Reshaping an antibody against a YlxR domain-containing protein

How can an antibody grip a surface where greasy side chains sit among charged ones? That was the problem posed by this YlxR domain-containing protein from Bacillota, whose largely helical site mixes leucines and tyrosines with acidic and basic residues. All structures and binding effects here were model predictions, and none should be taken as an experimental finding.

Target sequence: MKKRKIPMRKCVGCQEMMPKKSLLRVVITPDDETHIDTTGKKSGRGSYVCYDEECLNKAMKNKGLEKSLKAKINKEMYETIDYSIKRYNLLNKGNNEI

Starting antibody Fv: VH: QVQLVQSGAEVKKPGSSVKVSCKASGGTSNNYSISWVRQAPGQGLEWMGWIFPILNLTNYAQKFQGRVIITADESSNTAYMELNSLKSEDTAVYYCAKPLDYDSDSRKYDFNIILAIWGQGTMVTVSS VL: DIVLTQTPLSLPVSLGDQASISCRSSQSLVNSDGNTYLHWYLQKPGQSPKLLIYKVSNRFSGVPDRFSGSGSGTDFTLKISRVEAEDLGVYFCSQSINGTYATFGAGTKLELK

Predicted complex (target, then binder):
């Protein structure tokens, strides 16, 4: 029986492998700018974190995004990531569990 | 400071659609939602919905669900509100607004719907 | 949806009067984060609404200190200690307790006698 492979990526916070679509992608583009990219359209090196505030906290503490992207992540980008996680959870709270 | 500049007034026939634009200017980041609020002549304010452009997340008031489509173009810092199947009771001024951002004095983590900056409004008239 | 009831709907005043506007919510506006998400806007004739007070009692930037907000849970009040001509217009309360949607009261028109 053939099964389609679901693309998996590691969350840099909790270190768990998760479906790519379930993760927030942060990309560094060739012009050295960092962006959130949920479409996969932006070219560049990507790193992933769960839509989970604890995973973001872990990633900040261990510098997981910086290590994965090989770049510094400024305060404004971290605030944008935090805001995005909160907004996502506000709309999807309780719905996305089992 | 951030300014929200909206597209010009529109006159529409019943059954048609309207699409109003809202452009943010003044060195703004895209890390906030844009809400749409309307006001019929002589009436109160009616929240229609919001978009968070970075994640393309939307939420609509129940009354407008199925008729309103809110979109954003991140590259131009512009949000759009499209209202379909127009009726005469849709005659109103349509506002876009952005929420209060981080406030170091009273709250640090409020990303809630507290509408601090408003566009100038767009009059949409629906007449037969 | 959460319903906000404003009273009065029309408030005639003389300049220099104290004014008081009530907003009552159909349910508590206290969020689990400890904040209360009740806000006040002023719309002057021919203008867009402007934020006055957020989270019950916090004055927005540039709002004179003659405006004050108070209340708890479901019952809220906006006070103007001495009404000036520039304060005339329609006052709306608004709630955003859930952060996913907002609703408005019907408005209170502050006008000269």
């Amino acid at each position: 029986m053939k099964k389609r492979k679901i693309p998996m990526r590691k969350c840099v916070g909790c270190q768990e492998m998760m479906p790519k679509k379930s993760l927030l992608r942060v990309v560094i583009t060739p012009d050295d700018e960092t962006h959130i990219d949920t479409t996969g359209k932006k070219s560049g090196r990507g790193s992933y974190v769960c839509y989970d505030e604890e995973c973001l906290n872990k990633a900040m503490k261990n510098k997981g995004l910086e290590k994965s992207l090989k770049a510094k992540i400024n305060k404004e980008m971290y605030e944008t990531i935090d805001y995005s996680i909160k907004r996502y959870n506000l709309l999807n709270k309780g719905n996305n569990e089992i | 400071q951030v300014q929200l500049v909206q597209s010009g007034a529109e006159v529409k026939k019943p059954g048609s659609s309207v699409k109003v634009s809202c452009k943010a200017s003044g060195g703004t980041s895209n890390n906030y939602s844009i809400s749409w609020v309307r006001q019929a002549p002589g009436q109160g304010l009616e929240w229609m919905g919001w978009i968070f452009p970075i994640l393309n997340l939307t939420n609509y008031a129940q009354k407008f669900q199925g008729r309103v489509i809110i979109t954003a173009d991140e590259s131009s810092n512009t949000a759009y509100m499209e209202l379909n199947s127009l009726k005469s009771e849709d005659t109103a001024v349509y506002y876009c607004a952005k929420p209060l951002d981080y406030d170091s004095d009273s709250r640090k983590y409020d990303f809630n719907i507290i509408l601090a900056i408003w566009g100038q409004g767009t009059m949409v008239t629906v007449s037969s | 949806d959460i319903v906000l009831t404003q009273t009065p709907l029309s408030l005639p005043v003389s300049l220099g009067d104290q004014a008081s506007i009530s907003c009552r919510s159909s349910q508590s506006l206290v969020n689990s984060d400890g904040n209360t998400y009740l806000h006040w806007y002023l719309q002057k004739p021919g203008q867009s609404p402007k934020l006055l007070i957020y989270k019950v009692s916090n004055r927005f930037s540039g709002v004179p200190d003659r405006f004050s907000g108070s209340g708890s849970g479901t019952d809220f009040t906006l006070k103007i200690s001495r009404v000036e001509a520039e304060d005339l217009g329609v006052y709306f309360c608004s709630q955003s307790i859930n952060g996913t949607y907002a609703t408005f009261g019907a408005g209170t028109k502050l006008e000269l006698k």

Binder residues are labelled HC (heavy chain) or LC (light chain) and numbered sequentially along each chain. Each mutant was built on, and compared with, the best design so far.

The first mutant was LC G99Y, in CDR-L3, where the glycine only grazed target R87 and L90. According to the prediction, it bound worse than the starting design. It had no reliable pose, perhaps because these surroundings could not accommodate a ring, and the glycine stayed.

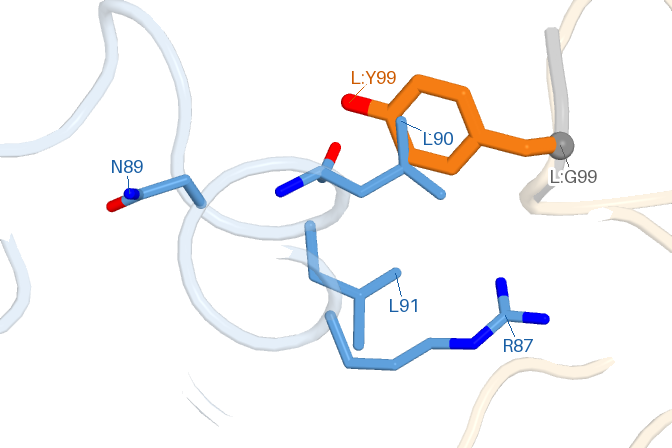
LC G99Y overlaid on the earlier pose near target R87, L90 and L91, with the old side chain gray, the new one orange and target residues blue. Dashes in these pictures mark polar contacts in a single prediction; the text goes by what most predictions agree on, which may be fewer bonds.

HC L55A shortened a CDR-H2 leucine that rested against target T38, S84 and Y88. The mutant was classed as sharply reducing predicted affinity and was dropped. Its placement became uncertain, probably because a single methyl group could not fill the leucine's space.

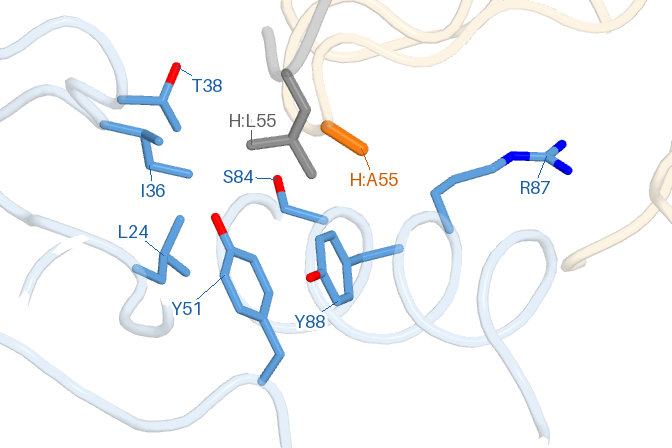
HC L55A overlaid on the earlier pose near target T38, S84 and Y88.

LC T100E replaced a CDR-L3 threonine lying against target L90 and L91. The predicted verdict was a large loss, so the threonine remained. No dependable pose emerged; two leucines would offer a carboxylate nothing to compensate for shedding its water.

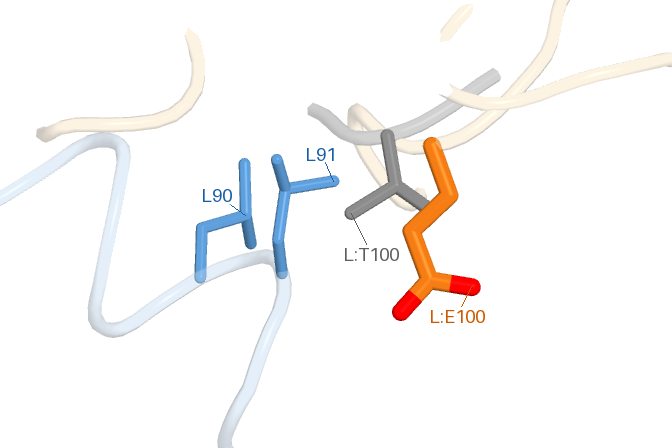
LC T100E beside target L90 and L91.

HC F111W was paired with LC G99R. The CDR-H3 phenylalanine packed against target Y83 and K86 and made a backbone hydrogen bond to R87, while the glycine skimmed R87 and L90. The pair was predicted to weaken binding greatly and was discarded. The pose was unresolved, and either an oversized indole or a positive charge near target R87 could have been responsible.

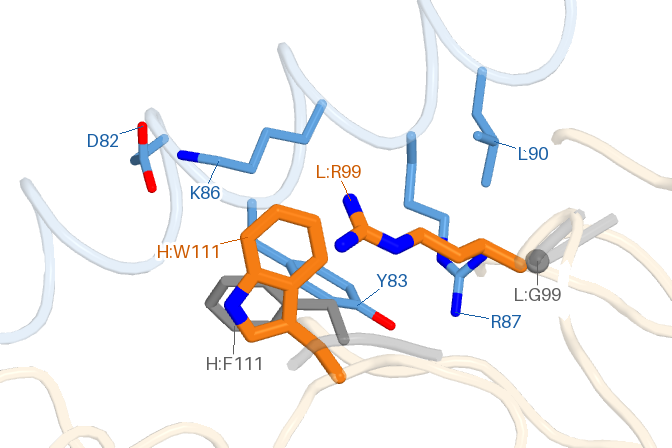
HC F111W and LC G99R overlaid on the earlier pose near target Y83, K86, R87 and L90.

HC N31D put a charge on a CDR-H1 position that contacted target T80. This variant was predicted to bind worse, and the asparagine stayed. There was no trustworthy pose to inspect, but an acid might have been unwelcome near target E76 and E79.

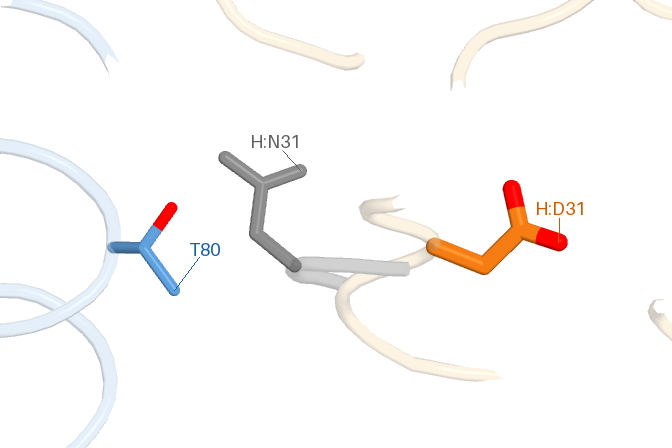
HC N31D overlaid on the earlier pose beside target T80.

HC L57F enlarged a CDR-H2 leucine nestled against target Y88 and L91. The prediction classed it as strongly affinity-reducing, and it was set aside. It found no settled pose, suggesting that a rigid ring fitted poorly where a branched chain had sat.

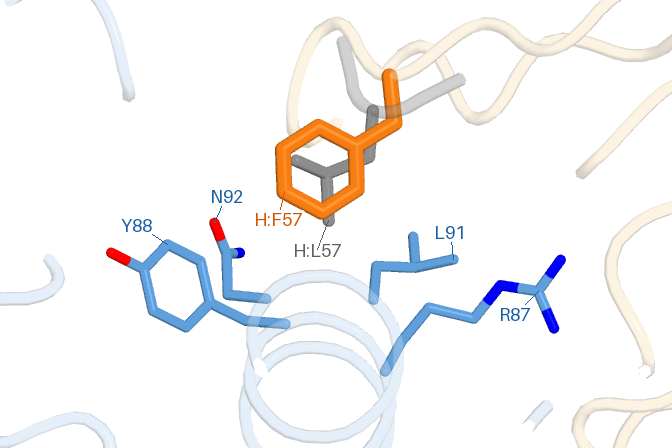
HC L57F near target R87, Y88 and L91.

HC N112R changed a CDR-H3 asparagine that brushed target R87. The computed verdict was neutral, and the starting design remained the best design so far. The arginine merely brushed target L90 instead, apparently trading one marginal contact for another.

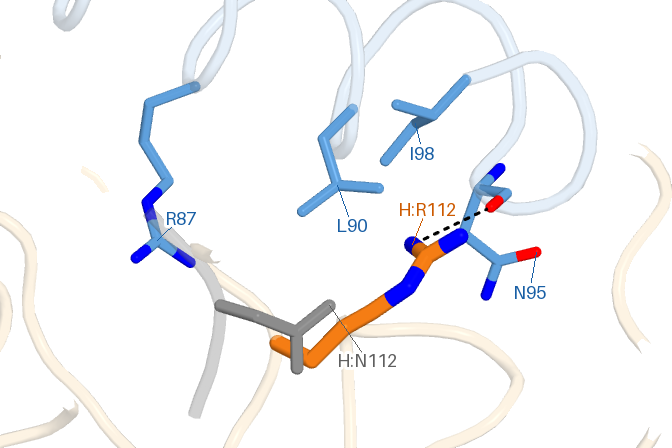
HC N112R near target R87, L90 and N95.

HC I54M altered the CDR-H2 isoleucine that lay against I36, on a target strand. In the calculations, it weakened binding greatly and was not retained. The pose was uncertain; flexible methionine may have lacked the compact, branched shape that this contact needed.

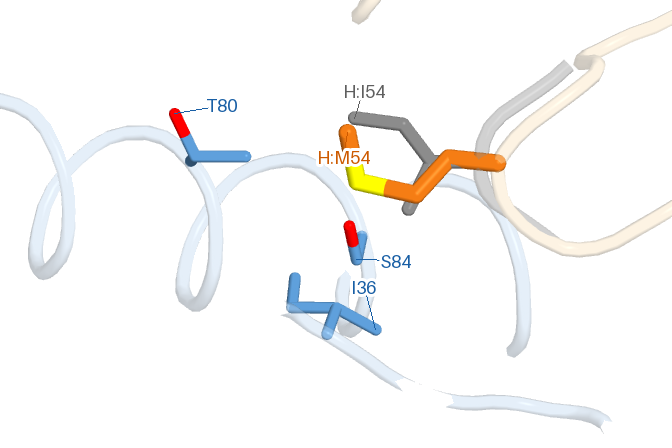
HC I54M near target I36, T80 and S84.

HC F111L changed the phenylalanine that contacted target Y83 and K86 and hydrogen-bonded to R87. According to the prediction, it bound better, and it became the best design so far. Leucine preserved those interactions and added packing against target R87, although LC T100 lost its packing on target L91. A smaller hydrophobic side chain probably settled more closely against the helix.

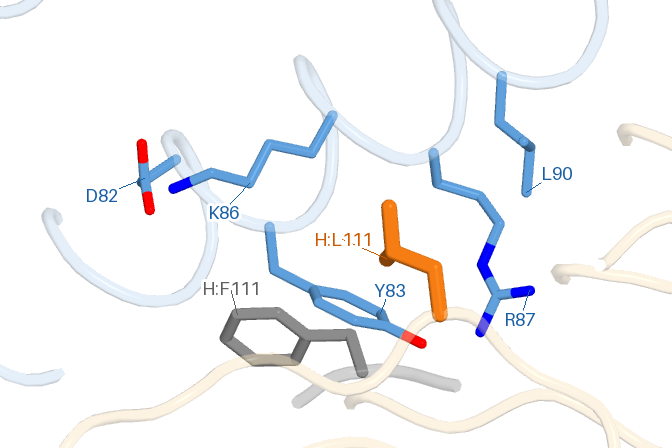
HC F111L among target Y83, K86, R87 and L90.

The next mutant combined HC S33M, in CDR-H1, with LC G99Y. The serine had only light contact with target R87, and the glycine with L90. The pair was classed as enhancing predicted affinity, and both mutations were carried forward. Methionine now lay against target R87, while the tyrosine and HC L111 both packed against L90, plausibly burying more nonpolar surface. Since LC G99Y alone had fared worse in the starting design, its effect may have depended on HC L111 or M33. Neither mutation could be credited separately.

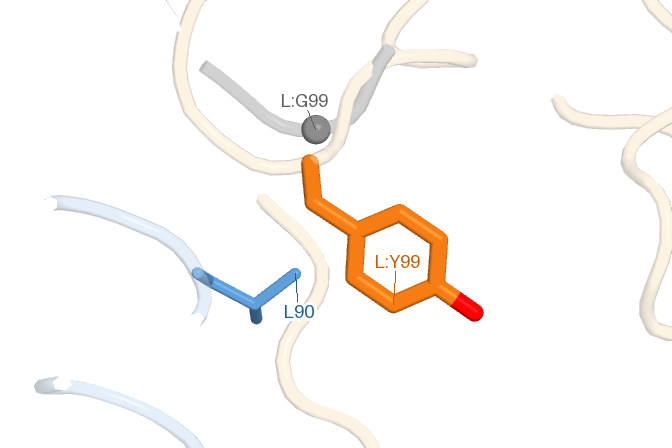
LC G99Y beside target L90.

HC L55F placed a ring where leucine contacted target S84 and Y88. The predicted verdict was a heavy loss, and leucine stayed. No convincing pose was found. With alanine also disfavored, this position appeared to need a side chain of about leucine's size and shape.

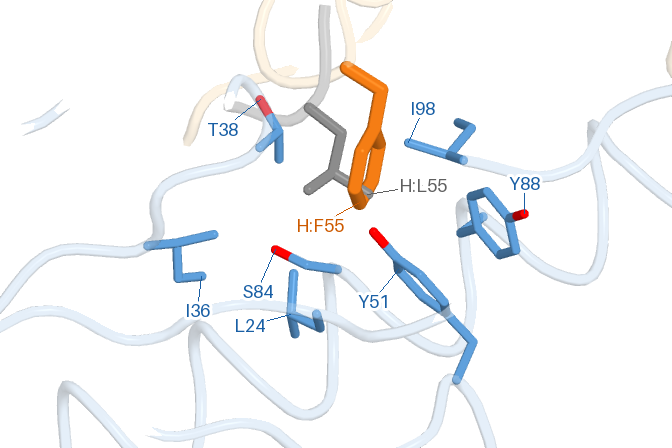
HC L55F near target T38, S84 and Y88.

HC N30R lengthened a CDR-H1 residue that had no consistent target contact. It was predicted to strengthen binding and joined the best design so far. The arginine lay along target E76 and formed salt bridges with E76 and E79. Its reach and positive charge likely let it engage this acidic patch as asparagine could not.

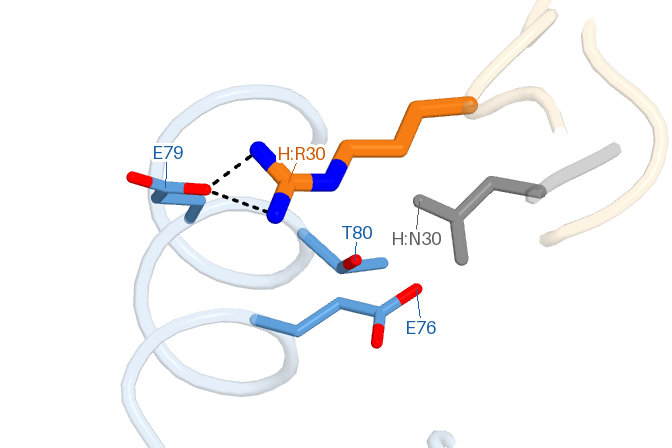
HC N30R near target E76, E79 and T80.

HC L111S replaced the leucine that by then contacted target Y83, K86, R87 and L90, with a backbone hydrogen bond to R87. According to the prediction, the variant bound far worse, so leucine was kept. Serine only skimmed target R87 and L90, and the pose shifted. HC R30 lost its salt bridge to target E79, HC Y32 its packing on Y83, and HC W50 its packing on R87. The leucine's hydrophobic bulk seemed to anchor the wider interface.

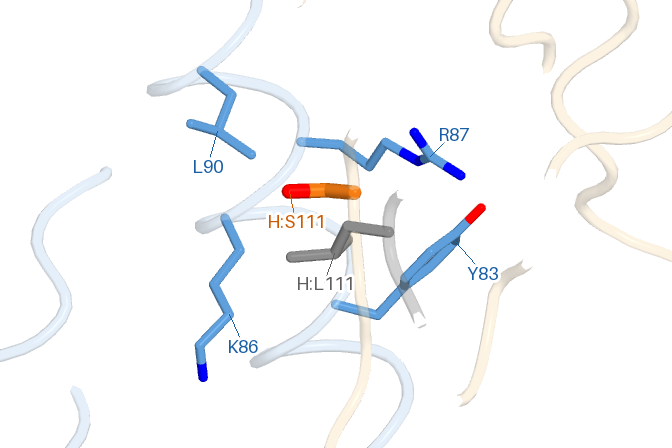
HC L111S among target Y83, K86, R87 and L90.

HC D101S and HC D105R together replaced two CDR-H3 aspartates, neither in regular contact with the target. The mutant was classed as greatly reducing predicted affinity and was dropped. It had no reliable pose, and the changed charge may have disturbed the loop itself.

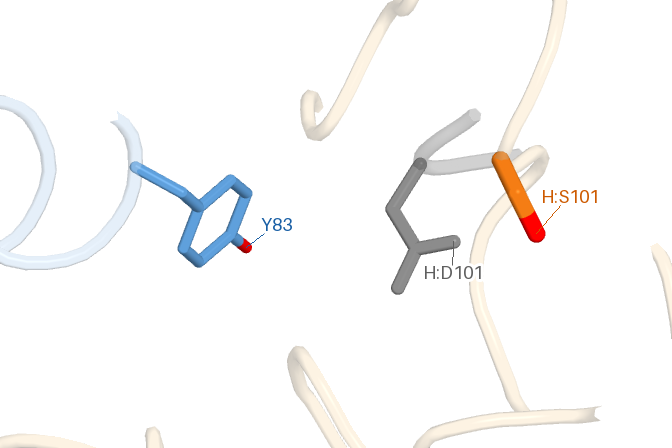
HC D101S overlaid on the earlier pose near target Y83.

HC D101S was then tried alone, removing just one of those noncontacting aspartates. The computed verdict was a large loss, and the aspartate stayed. Serine made no lasting contact either, yet HC R30 lost its salt bridge to target E79. Direct contacts did not explain so large an effect; the aspartate may have helped organize the binder's loops.

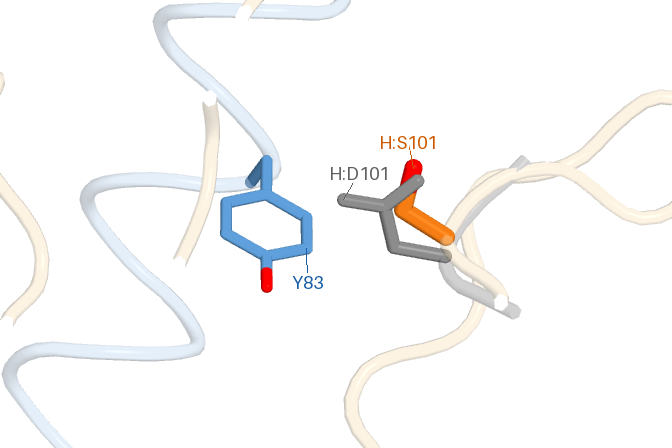
HC D101S near target Y83.

HC D101S was also combined with LC V30L, in CDR-L1, where the valine likewise had no stable target contact. The pair was predicted to weaken binding greatly and was not adopted. The serine grazed target Y83, while the leucine made no steady contact. Losing the aspartate could have accounted for the result, leaving the leucine's own effect unclear.

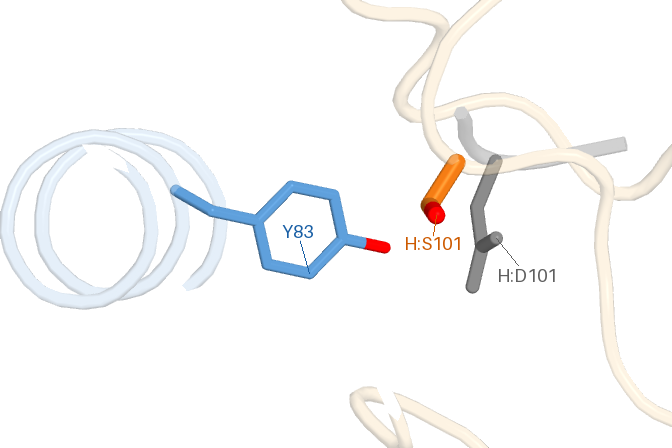
HC D101S near target Y83.

The best design overall carried HC N30R, HC S33M, HC F111L and LC G99Y. It was predicted to bind far better than the start, with a confidently modelled interface.

Final design: VH: QVQLVQSGAEVKKPGSSVKVSCKASGGTSRNYMISWVRQAPGQGLEWMGWIFPILNLTNYAQKFQGRVIITADESSNTAYMELNSLKSEDTAVYYCAKPLDYDSDSRKYDLNIILAIWGQGTMVTVSS VL: DIVLTQTPLSLPVSLGDQASISCRSSQSLVNSDGNTYLHWYLQKPGQSPKLLIYKVSNRFSGVPDRFSGSGSGTDFTLKISRVEAEDLGVYFCSQSINYTYATFGAGTKLELK

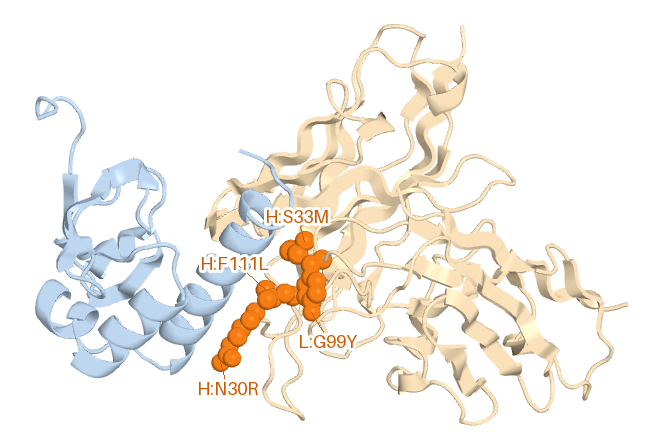
The final complex, with the target pale blue, the binder pale orange and side chains that differ from the start as orange spheres.

For this target, the predictions favored closely fitted hydrophobic packing with a complementary charge at the edge. HC 111 did best as leucine, against target Y83, K86, R87 and L90. In CDR-H2, the branched HC I54, L55 and L57 suited target I36, T38, S84, Y88 and L91, while the aromatic HC W50 and F52, never varied, lay against R87. Methionine at HC 33 and tyrosine at LC 99 were favored together, alongside HC L111, covering target R87 and L90. HC 30 favored a long, positive side chain that reached target E76 and E79.

The predictions argued against resizing or reshaping those CDR-H2 aliphatic residues, putting a small polar residue at HC 111, and introducing acids at HC 31 or LC 100, whose threonine ended up hydrogen-bonded to target N95. They also favored keeping HC D101, which seemed to matter despite having no steady contact with the target.